# Reading a minibinder's interface with a histidine phosphatase family protein

The target is a histidine phosphatase family protein from a Rhodospirillaceae bacterium. Its binding site is built mostly from loops and helices, with arginines and acidic residues surrounding patches of aromatic and aliphatic side chains.

Target sequence: MYLLRHGQSEFNVIYGETRRDPGIRDPKLTQLGKTQAEDAGDFLKSFTATKIVSSPYWRALETATIIAAKLKLSIEVTPLTGERAVFECDVGSPASQLREEFPHIDFRSLKSESWWPDREEDLESLDRRCQRFRQDCENSRYEGAIFVTHWGFIRGLTNIRAQNCGILEFDPASNHPGGGTVVSNCDPC

The starting minibinder, 93 residues long: SFFAERRRSQVISEEGLEKAAEYFAELRANGEFDSVNPFEARDELRRLMGTSSPNVYGDLREQLLALRASGSATAAQEQLLEDMEEHFADWPG

Modelled complex:
């Protein structure tokens, strides 16, 4: 299975310059972020992938939509692989808005309108989500899946610092944290 | 939202700057920059500095750059800024 960090978003640009939360809720991909997603989709054509599983954050959904179009794969959604909730960018969009804006995606996995954390998430909570993700992957339902996810989740799961649209191969049976191998850095994306 | 209310810039005390510099000096001495999780380092800095700010790296960076620009930065403060810029530049969202 594969882990993919979403493409560059509006948050990444401003935070990279200032180290401050710019207050952008559920930020969208930049044009560079969309190009990164297209390049990642082209790279993944050489692999045997079965489906895409996206976090419900807009930046992940946009990345997943671009890749799915290139690979002719369906998109599933899980809040389990969301970013560690730290900043305003980790405030999601309501499930009703996501259904309206992504009519090609099934959001029935979202159990409430406000599916994102209502408080800052501590590291123990992130670690529990990462361990639960490994358990869910043992059921083989995700063999060959591409998970479109976030920097904090990938690092909590593997200890690897993924770049935007960086791609890891992941072994869920490995010791936690670990089992990731970088197979693509989206450079010069 | 909860996150919006906590975005305000905070002025860091002289003691807070000293504790931040000491923490990073320890990370450097132990060769831990590549292994440390920036979320863990941020949470530790918040504890050491006595702040709840989600923007602790931004608060440090802004104040350290101002100290550098005025010629007032200590060697430890210069090293702290250099370490932050080298190792935590790609921090996420």
């Amino acid at each position: 299975m594969y882990l993919l960090r979403h493409g560059q978003s509006e948050f990444n640009v401003i935070y990279g310059e200032t180290r401050r939360d710019p207050g952008i809720r559920d930020p969208k991909l930049t044009q560079l972020g969309k190009t990164q997603a297209e390049d990642a989709g082209d790279f993944l054509k050489s692999f045997t992938a079965t489906k895409i599983v996206s976090s419900p954050y807009w930046r992940a959904l946009e990345t997943a939509t671009i890749i799915a179009a290139k690979l002719k794969l369906s998109i599933e959604v899980t809040p389990l692989t969301g970013e560690r909730a730290v900043f305003e960018c980790d405030v999601g969009s309501p499930a009703s808005q996501l259904r309206e804006e992504f009519p090609h995606i099934d959001f029935r996995s979202l159990k409430s309108e406000s599916w994102w954390p209502d408080r800052e998430e501590d590291l123990e909570s992130l670690d529990r989500r990462c361990q639960r993700f490994r358990q869910d992957c043992e059921n083989s339902r995700y063999e060959g899946a591409i998970f479109v996810t976030h920097w904090g989740f990938i690092r909590g799961l593997t200890n690897i610092r993924a770049q935007n649209c960086g791609i890891l191969e992941f072994d869920p049976a490995s010791n936690h944290p670990g089992g990731g191998t970088v197979v693509s850095n989206c450079d010069p994306c | 939202s909860f996150f919006a209310e906590r975005r305000r810039s905070q002025v860091i005390s002289e003691e807070g700057l000293e504790k931040a510099a000491e923490y990073f000096a320890e990370l450097r001495a132990n060769g831990e920059f590549d292994s440390v999780n920036p979320f863990e380092a941020r949470d530790e800095l918040r504890r050491l500095m006595g702040t709840s700010s989600p923007n602790v790296y931004g608060d440090l960076r802004e104040q350290l750059l101002a100290l550098r620009a005025s010629g007032s930065a200590t060697a430890a403060q210069e090293q702290l800024l250099e370490d932050m810029e080298e190792h935590f530049a790609d921090w996420p969202g």

All structures and binding effects here are computed, not measured. Each mutant is made from the template, meaning the best design so far. Target residues are labelled as such, and all others belong to the binder.

## 1. S35W and N55A

Per the model, binding after S35W and N55A moves downward relative to the template. Both are loop residues: the S35 backbone hydrogen-bonds to target R155, and N55 to the backbone of target D21. The mutant cannot be placed reliably, so its contacts are unknown. Alanine cannot make the side-chain bond, but the bulky tryptophan could also be responsible. The starting design remains the template.

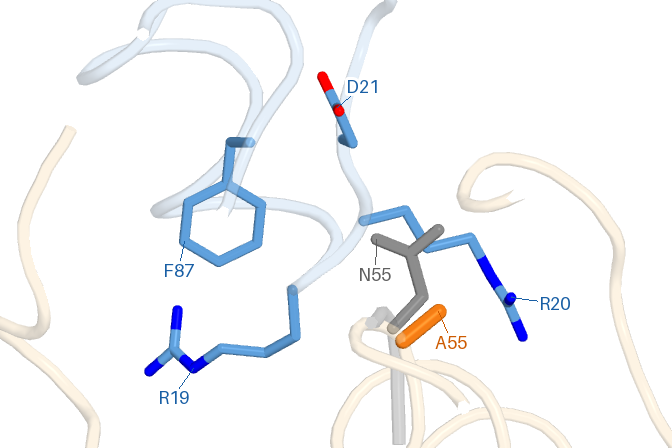
N55A beside target R19, R20, D21 and F87, with the old side chain gray, the new one orange and target residues blue. Throughout, dashed lines are the polar contacts of just the one model drawn; the text counts only contacts that most of the models share.

## 2. P92L and G93T

The P92L and G93T mutant is predicted to bind about as strongly as the template. In the C-terminal loop, position 92 trades target W151 for target Y15. T93 keeps the backbone bond to target H6, adds others to target R5 and N12, and rests against target F11, E83, F87 and C89. Meanwhile S1 and A4 lose their bonds to target E88, perhaps offsetting the gains. Neither mutation is kept.

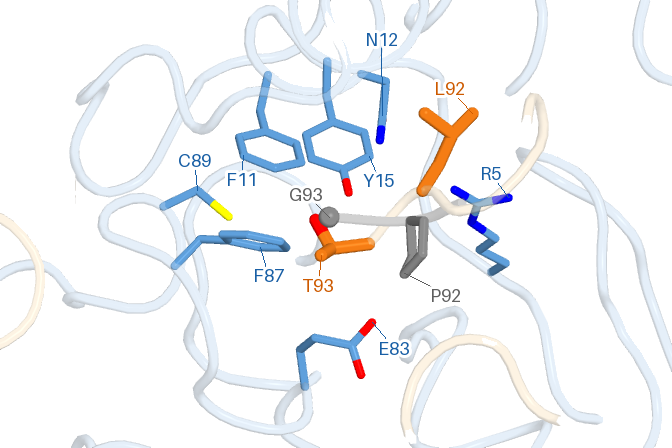
G93T and P92L among target R5, F11, N12, Y15, E83, F87 and C89.

## 3. F3I and A4T

Introduce F3I and A4T and what you get is a decline in predicted binding. In helix 1, F3 nestles against target A85 through E88, V91, R119 and E120, while the A4 backbone bonds to target E88. No dependable bound structure emerges for the mutant. Isoleucine probably covers less of that surface, and both new residues are β-branched, which helices tolerate poorly. The template stands.

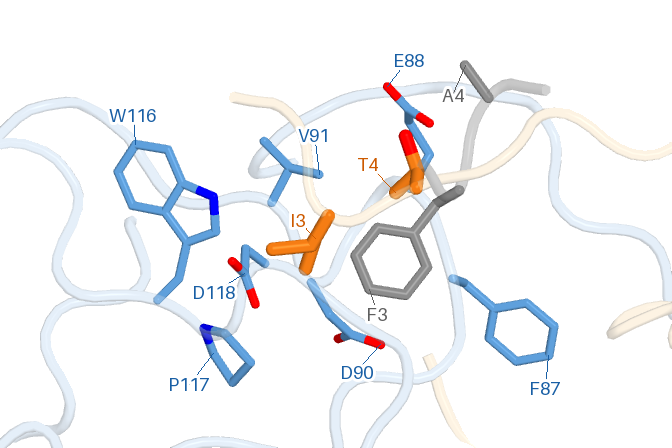
F3I and A4T laid onto the template's pose, near target F87, E88, V91 and D118.

## 4. V36A and G93H

V36A and G93H together are expected to make a tighter binder. In its loop, A36 retains valine's backbone bonds to target R155 and R161. Where glycine offers only backbone, H93 lies against target F11, E83, V86, F87 and C89 and hydrogen-bonds to target D90. A polar ring plausibly suits this mixed aromatic and acidic pocket, though its effect cannot be separated from that of V36A. Both enter the template.

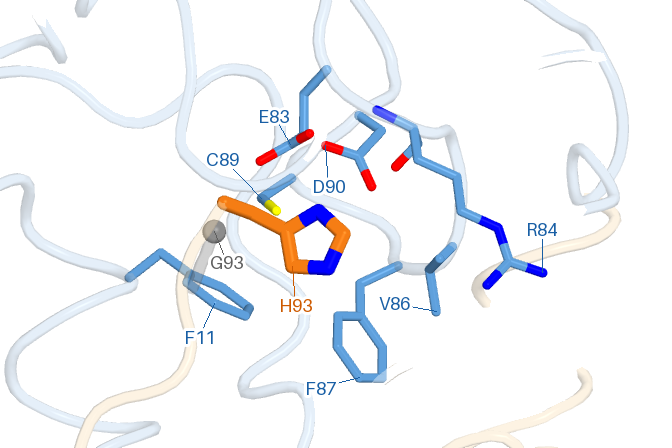
G93H with target F11, E83, V86, F87, C89 and D90.

## 5. F2Y and R42H

The F2Y and R42H pair helps binding in the model. Y2 keeps the ring's contact with target R119 and E120 and adds a hydrogen bond to the latter's backbone. In helix 3, R42 forms a salt bridge with target E120 but sits near the positive target R84, whereas H42 only grazes target V86. The gain could come from the new bond, from reduced repulsion, or from both. Both mutations are carried forward.

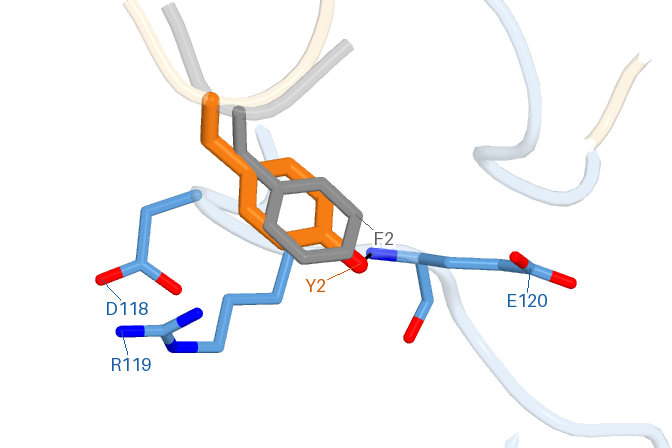
F2Y beside target D118, R119 and E120.

## 6. P54A and P92S

In the P54A and P92S mutant, the computed interaction is strengthened. Loop residue 54 touches target F87 either way. S92 gives up proline's contact with target W151, bonding instead to target R5 through its backbone and target N12 through its hydroxyl. The binder's D90 also engages target W151 and R161. Removing the prolines may let these loops settle more comfortably, and both mutations join the template.

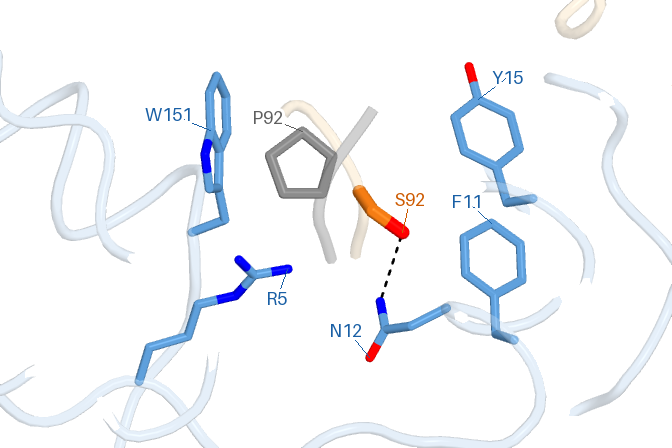
P92S with target R5, F11, N12, Y15 and W151.

## 7. E40W and Y57K

Per the model, binding after E40W and Y57K moves sharply downward. W40 leans on target L123, as glutamate does, so its bulk finds no new partner. In helix 4, Y57 lies against target R19, but K57 only brushes target Y15 and R19, and nearby R61 loses its bond to target E17. Replacing a ring with a positive charge beside an arginine is a plausible cost, although W40 may contribute. Both are dropped.

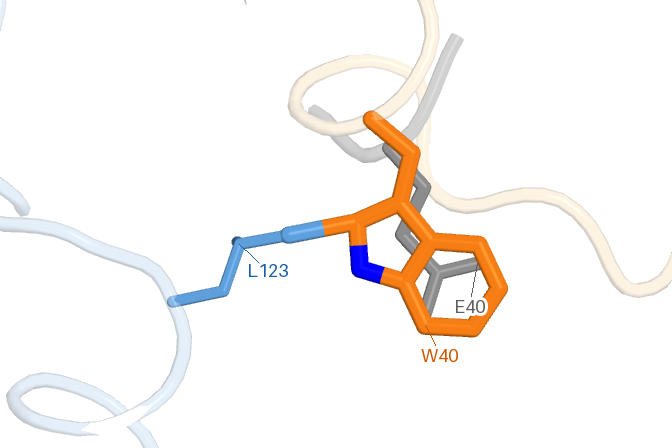
E40W beside target L123.

## 8. Y2F and H93P

The Y2F and H93P mutant is modelled as neither clearly stronger nor weaker. F2 still contacts target R119 and E120. P93 loses histidine's bonds to target H6, R59, R84 and D90, yet stays against target F11 and F87 and picks up target N12, Y15 and C89. Unless the mutations offset each other, neither the tyrosine hydroxyl nor histidine's polar network seems essential. The template keeps Y2 and H93.

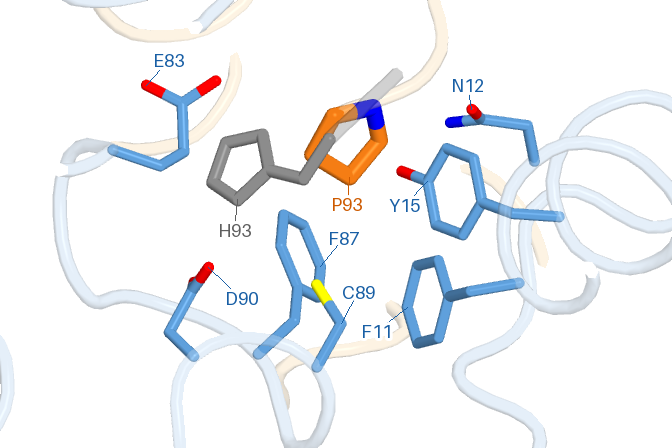
H93P among target F11, N12, Y15, F87, C89 and D90.

## 9. R7M and E40Q

Introduce R7M and E40Q and you get no real shift in predicted binding. In helix 1, M7 preserves arginine's packing against target D21, G23 and E88, without its salt bridge to target E88 or its bonds to the target backbone. Q40 still touches target L123. A long side chain may matter more than charge at these positions. Neither mutation is retained.

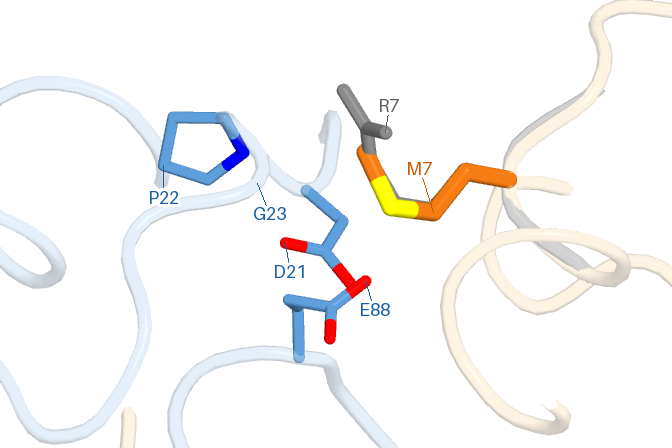
R7M beside target D21, P22, G23 and E88.

## 10. D43E

D43E is expected to make the binder tighter than the template. This helix 3 carboxylate keeps its salt bridge with target R84 and remains near the like-charged target E120, but now also reaches target L123. The extra methylene probably adds packing while preserving the ion pair. Here the gain belongs to a single mutation, which enters the template.

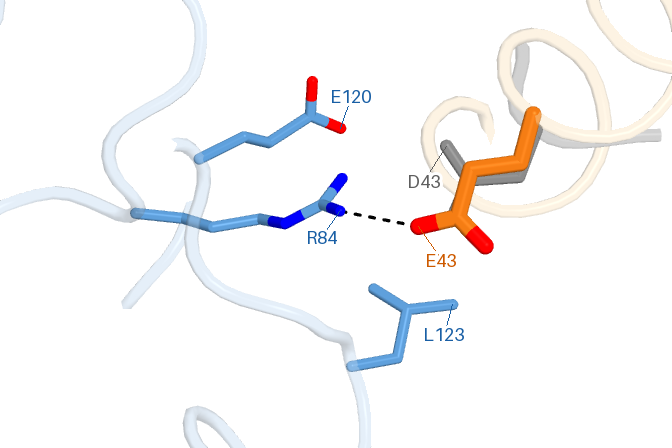
D43E with target R84, E120 and L123.

## 11. F3W and E62L

The F3W and E62L pair hurts modelled binding. W3 occupies the same patch as phenylalanine but loses target A85, D118 and E120, and its neighbours S1, Y2 and R7 shed contacts too. In helix 4, L62 forfeits the salt bridge with target R20 and finds no lasting replacement. An oversized ring, a missing charge or both could explain the decline. The template is unchanged.

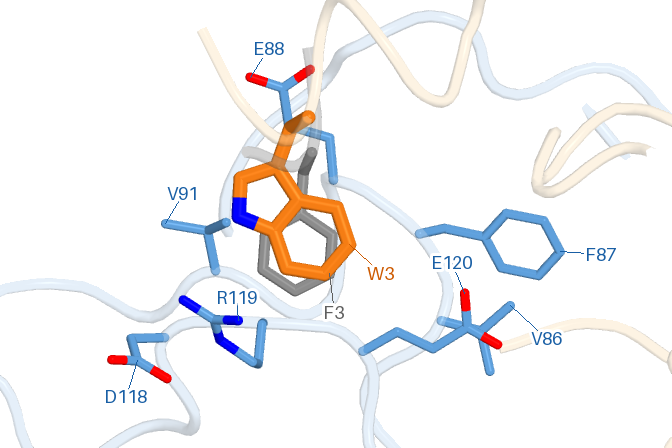
F3W among target V86, F87, E88, V91, D118, R119 and E120.

## 12. Y2F and R7N

In the Y2F and R7N mutant, the predicted interaction is roughly preserved. F2 loses the bond to the backbone of target E120 but retains the ring contacts. N7 still holds target D21 and replaces the salt bridge to target E88 with a hydrogen bond. Position 7 thus appears to tolerate a shorter side chain as well as a neutral one. Neither mutation is adopted.

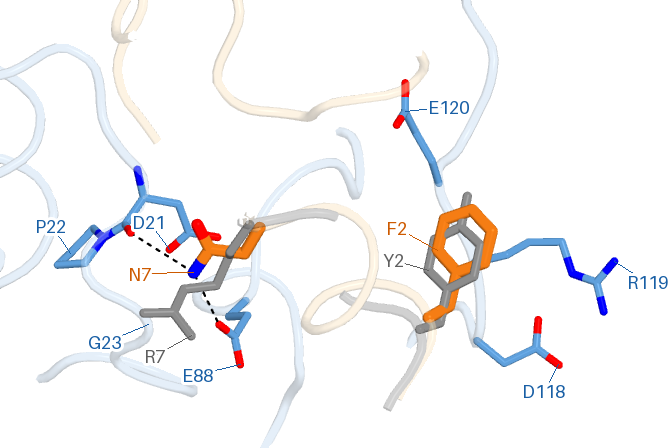
R7N and Y2F with target D21, P22, G23, E88, R119 and E120.

## 13. N37Y and Y57D

Per the model, binding after N37Y and Y57D moves downward. Loop residue 37 leaves target R155 and makes a backbone bond to target R161, which P38 and H87 cease to contact. D57 still touches target R19 but forms no salt bridge, despite its complementary charge. As with Y57K, losing the ring may be costly, though again a second mutation clouds the reading. The template stands.

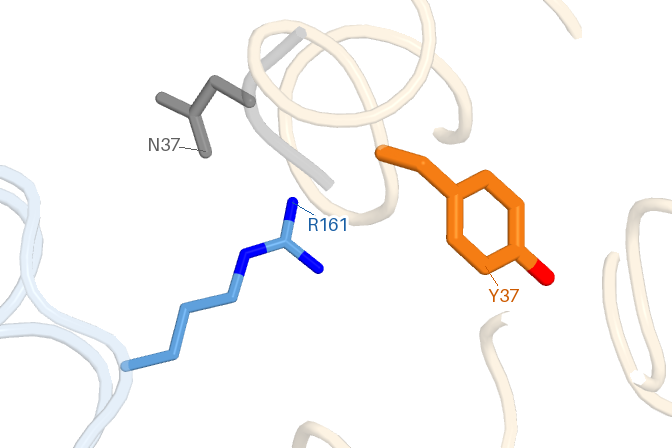
N37Y near target R161, with the template laid onto the mutant's pose.

## 14. N37D and N55Y

Against the template, the N37D and N55Y mutant is the weaker predicted binder. D37 gains a salt bridge with target R155, and Y55 spreads over target R20, D21 and F87, so the local contacts do not readily explain the result. However, Y55 bonds to the side chain of target D21 instead of its backbone, and A54 loses target F87. The ring may unsettle this loop. Both mutations are discarded.

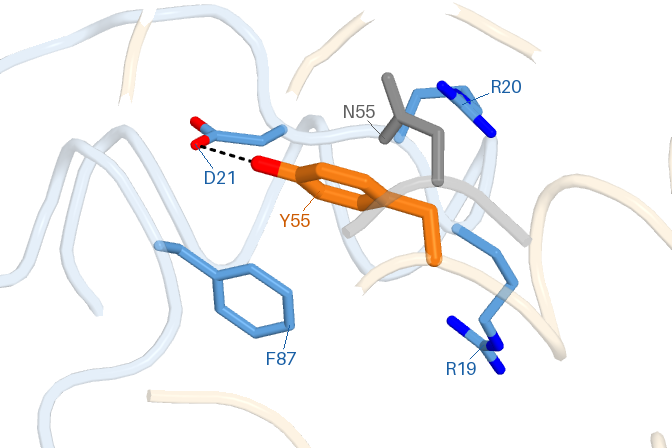
N55Y beside target R19, R20, D21 and F87.

## 15. A4L and F39K

Introduce A4L and F39K and you get a steep decline in computed binding. L4 makes a backbone bond to target E88, which alanine only skims. In helix 3, F39 fits among target R84, L123, L126, W151 and G152, and of these K39 retains only the tryptophan. The likeliest cause, though not isolated, is vacating a largely hydrophobic pocket while bringing positive charge toward target R84. Neither mutation is kept.

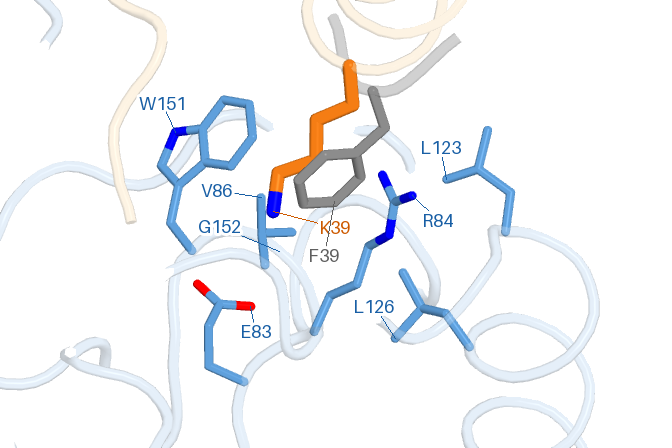
F39K among target R84, L123, L126, W151 and G152.

## 16. E40I and D59Y

E40I and D59Y are expected to make a looser binder. I40 maintains the contact with target L123. In helix 4, Y59 lies against target R20 where aspartate forms a salt bridge, and S9 loses its bond to that arginine. Together with the E62L mutant, this suggests that target R20 prefers acidic partners, although both tests involve a second mutation. The template remains.

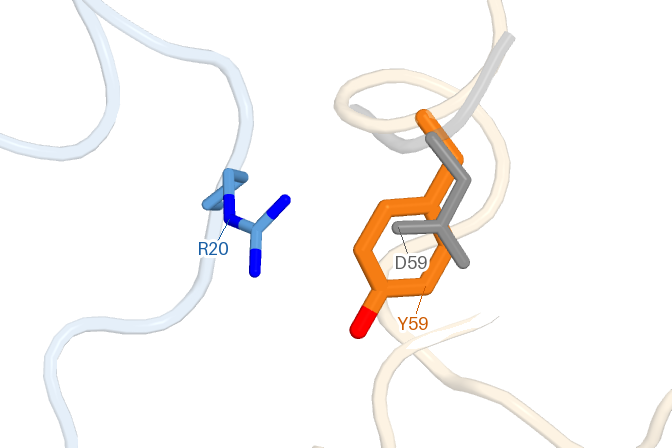
D59Y beside target R20.

## 17. N55D

The N55D mutation greatly hurts predicted binding. Asparagine rests on target R20 and bonds to the backbone of target D21. Aspartate abandons both for target Y15 and F87, and A54 loses its hold on the latter. The two side chains are nearly the same shape, so the cause is probably chemical: a carboxylate adds charge and cannot donate a hydrogen bond to a backbone carbonyl. N55 stays.

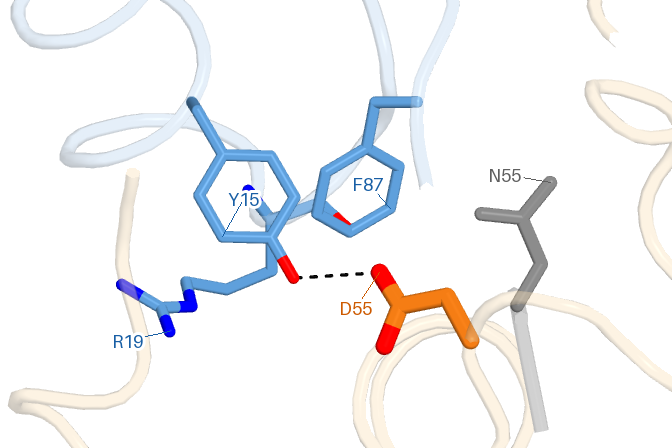
N55D near target Y15, R19 and F87, with the template laid onto the mutant's pose.

## 18. N55L

In the N55L mutant, the modelled interaction is severely weakened. Leucine contacts target R20, D21 and F87, but its side chain cannot hydrogen-bond. Since it is neutral, charge alone cannot explain this position's sensitivity. Alanine, tyrosine, aspartate and leucine all lack the amide that bonds to the backbone of target D21, which is the simplest shared explanation. The template keeps N55.

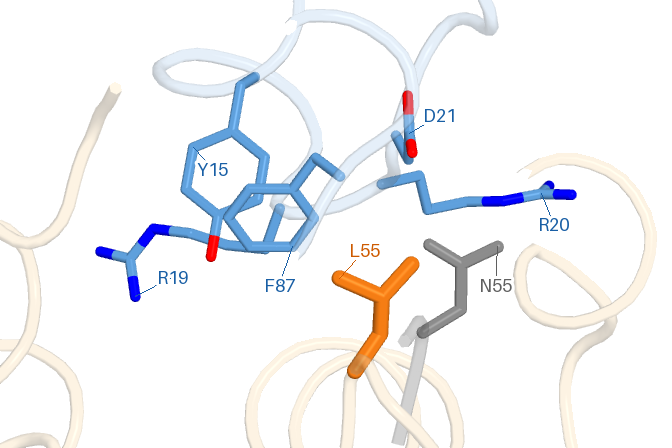
N55L with target Y15, R19, R20, D21 and F87.

## The resulting design

The best design is mutant 10, which carries F2Y, V36A, R42H, D43E, P54A, P92S and G93H. It is predicted to bind far better than the start, with a confidently modelled interface.

Its sequence: SYFAERRRSQVISEEGLEKAAEYFAELRANGEFDSANPFEAHEELRRLMGTSSANVYGDLREQLLALRASGSATAAQEQLLEDMEEHFADWSH

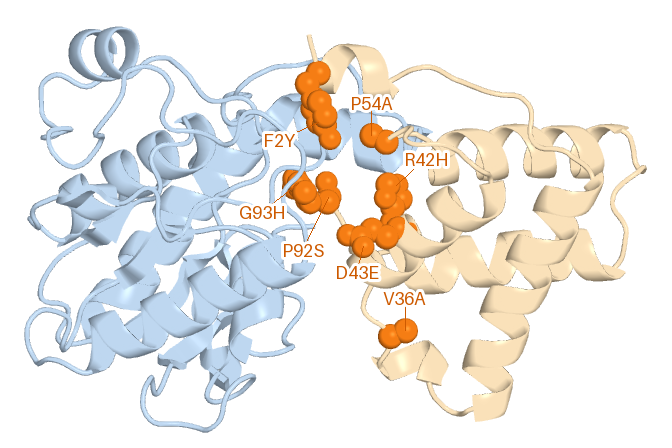
The whole final complex, with the target pale blue, the binder pale orange and side chains that differ from the start as orange spheres.

## What this target wants from a binder

The predictions most clearly favor asparagine at 55, bonded to the backbone of target D21, and glutamate over aspartate at 43, reaching target R84 and L123. Single mutations support both.

Paired mutations suggest phenylalanine at 3 against target V86, F87 and V91, phenylalanine at 39 beside target L123 and W151, tyrosine at 57 on target R19, and acids at 59 and 62 for target R20. The favored tail has a small polar residue at 92 and a side chain at 93 against target F11 and F87, where histidine serves but proline appears comparable. Position 2 seems content with phenylalanine or tyrosine, and position 7 with arginine, methionine or asparagine.

Above all, the predictions argue against replacing N55. More tentatively, they disfavor resizing F3, putting charged residues in place of the rings at 39 and 57, and removing the acids around target R20.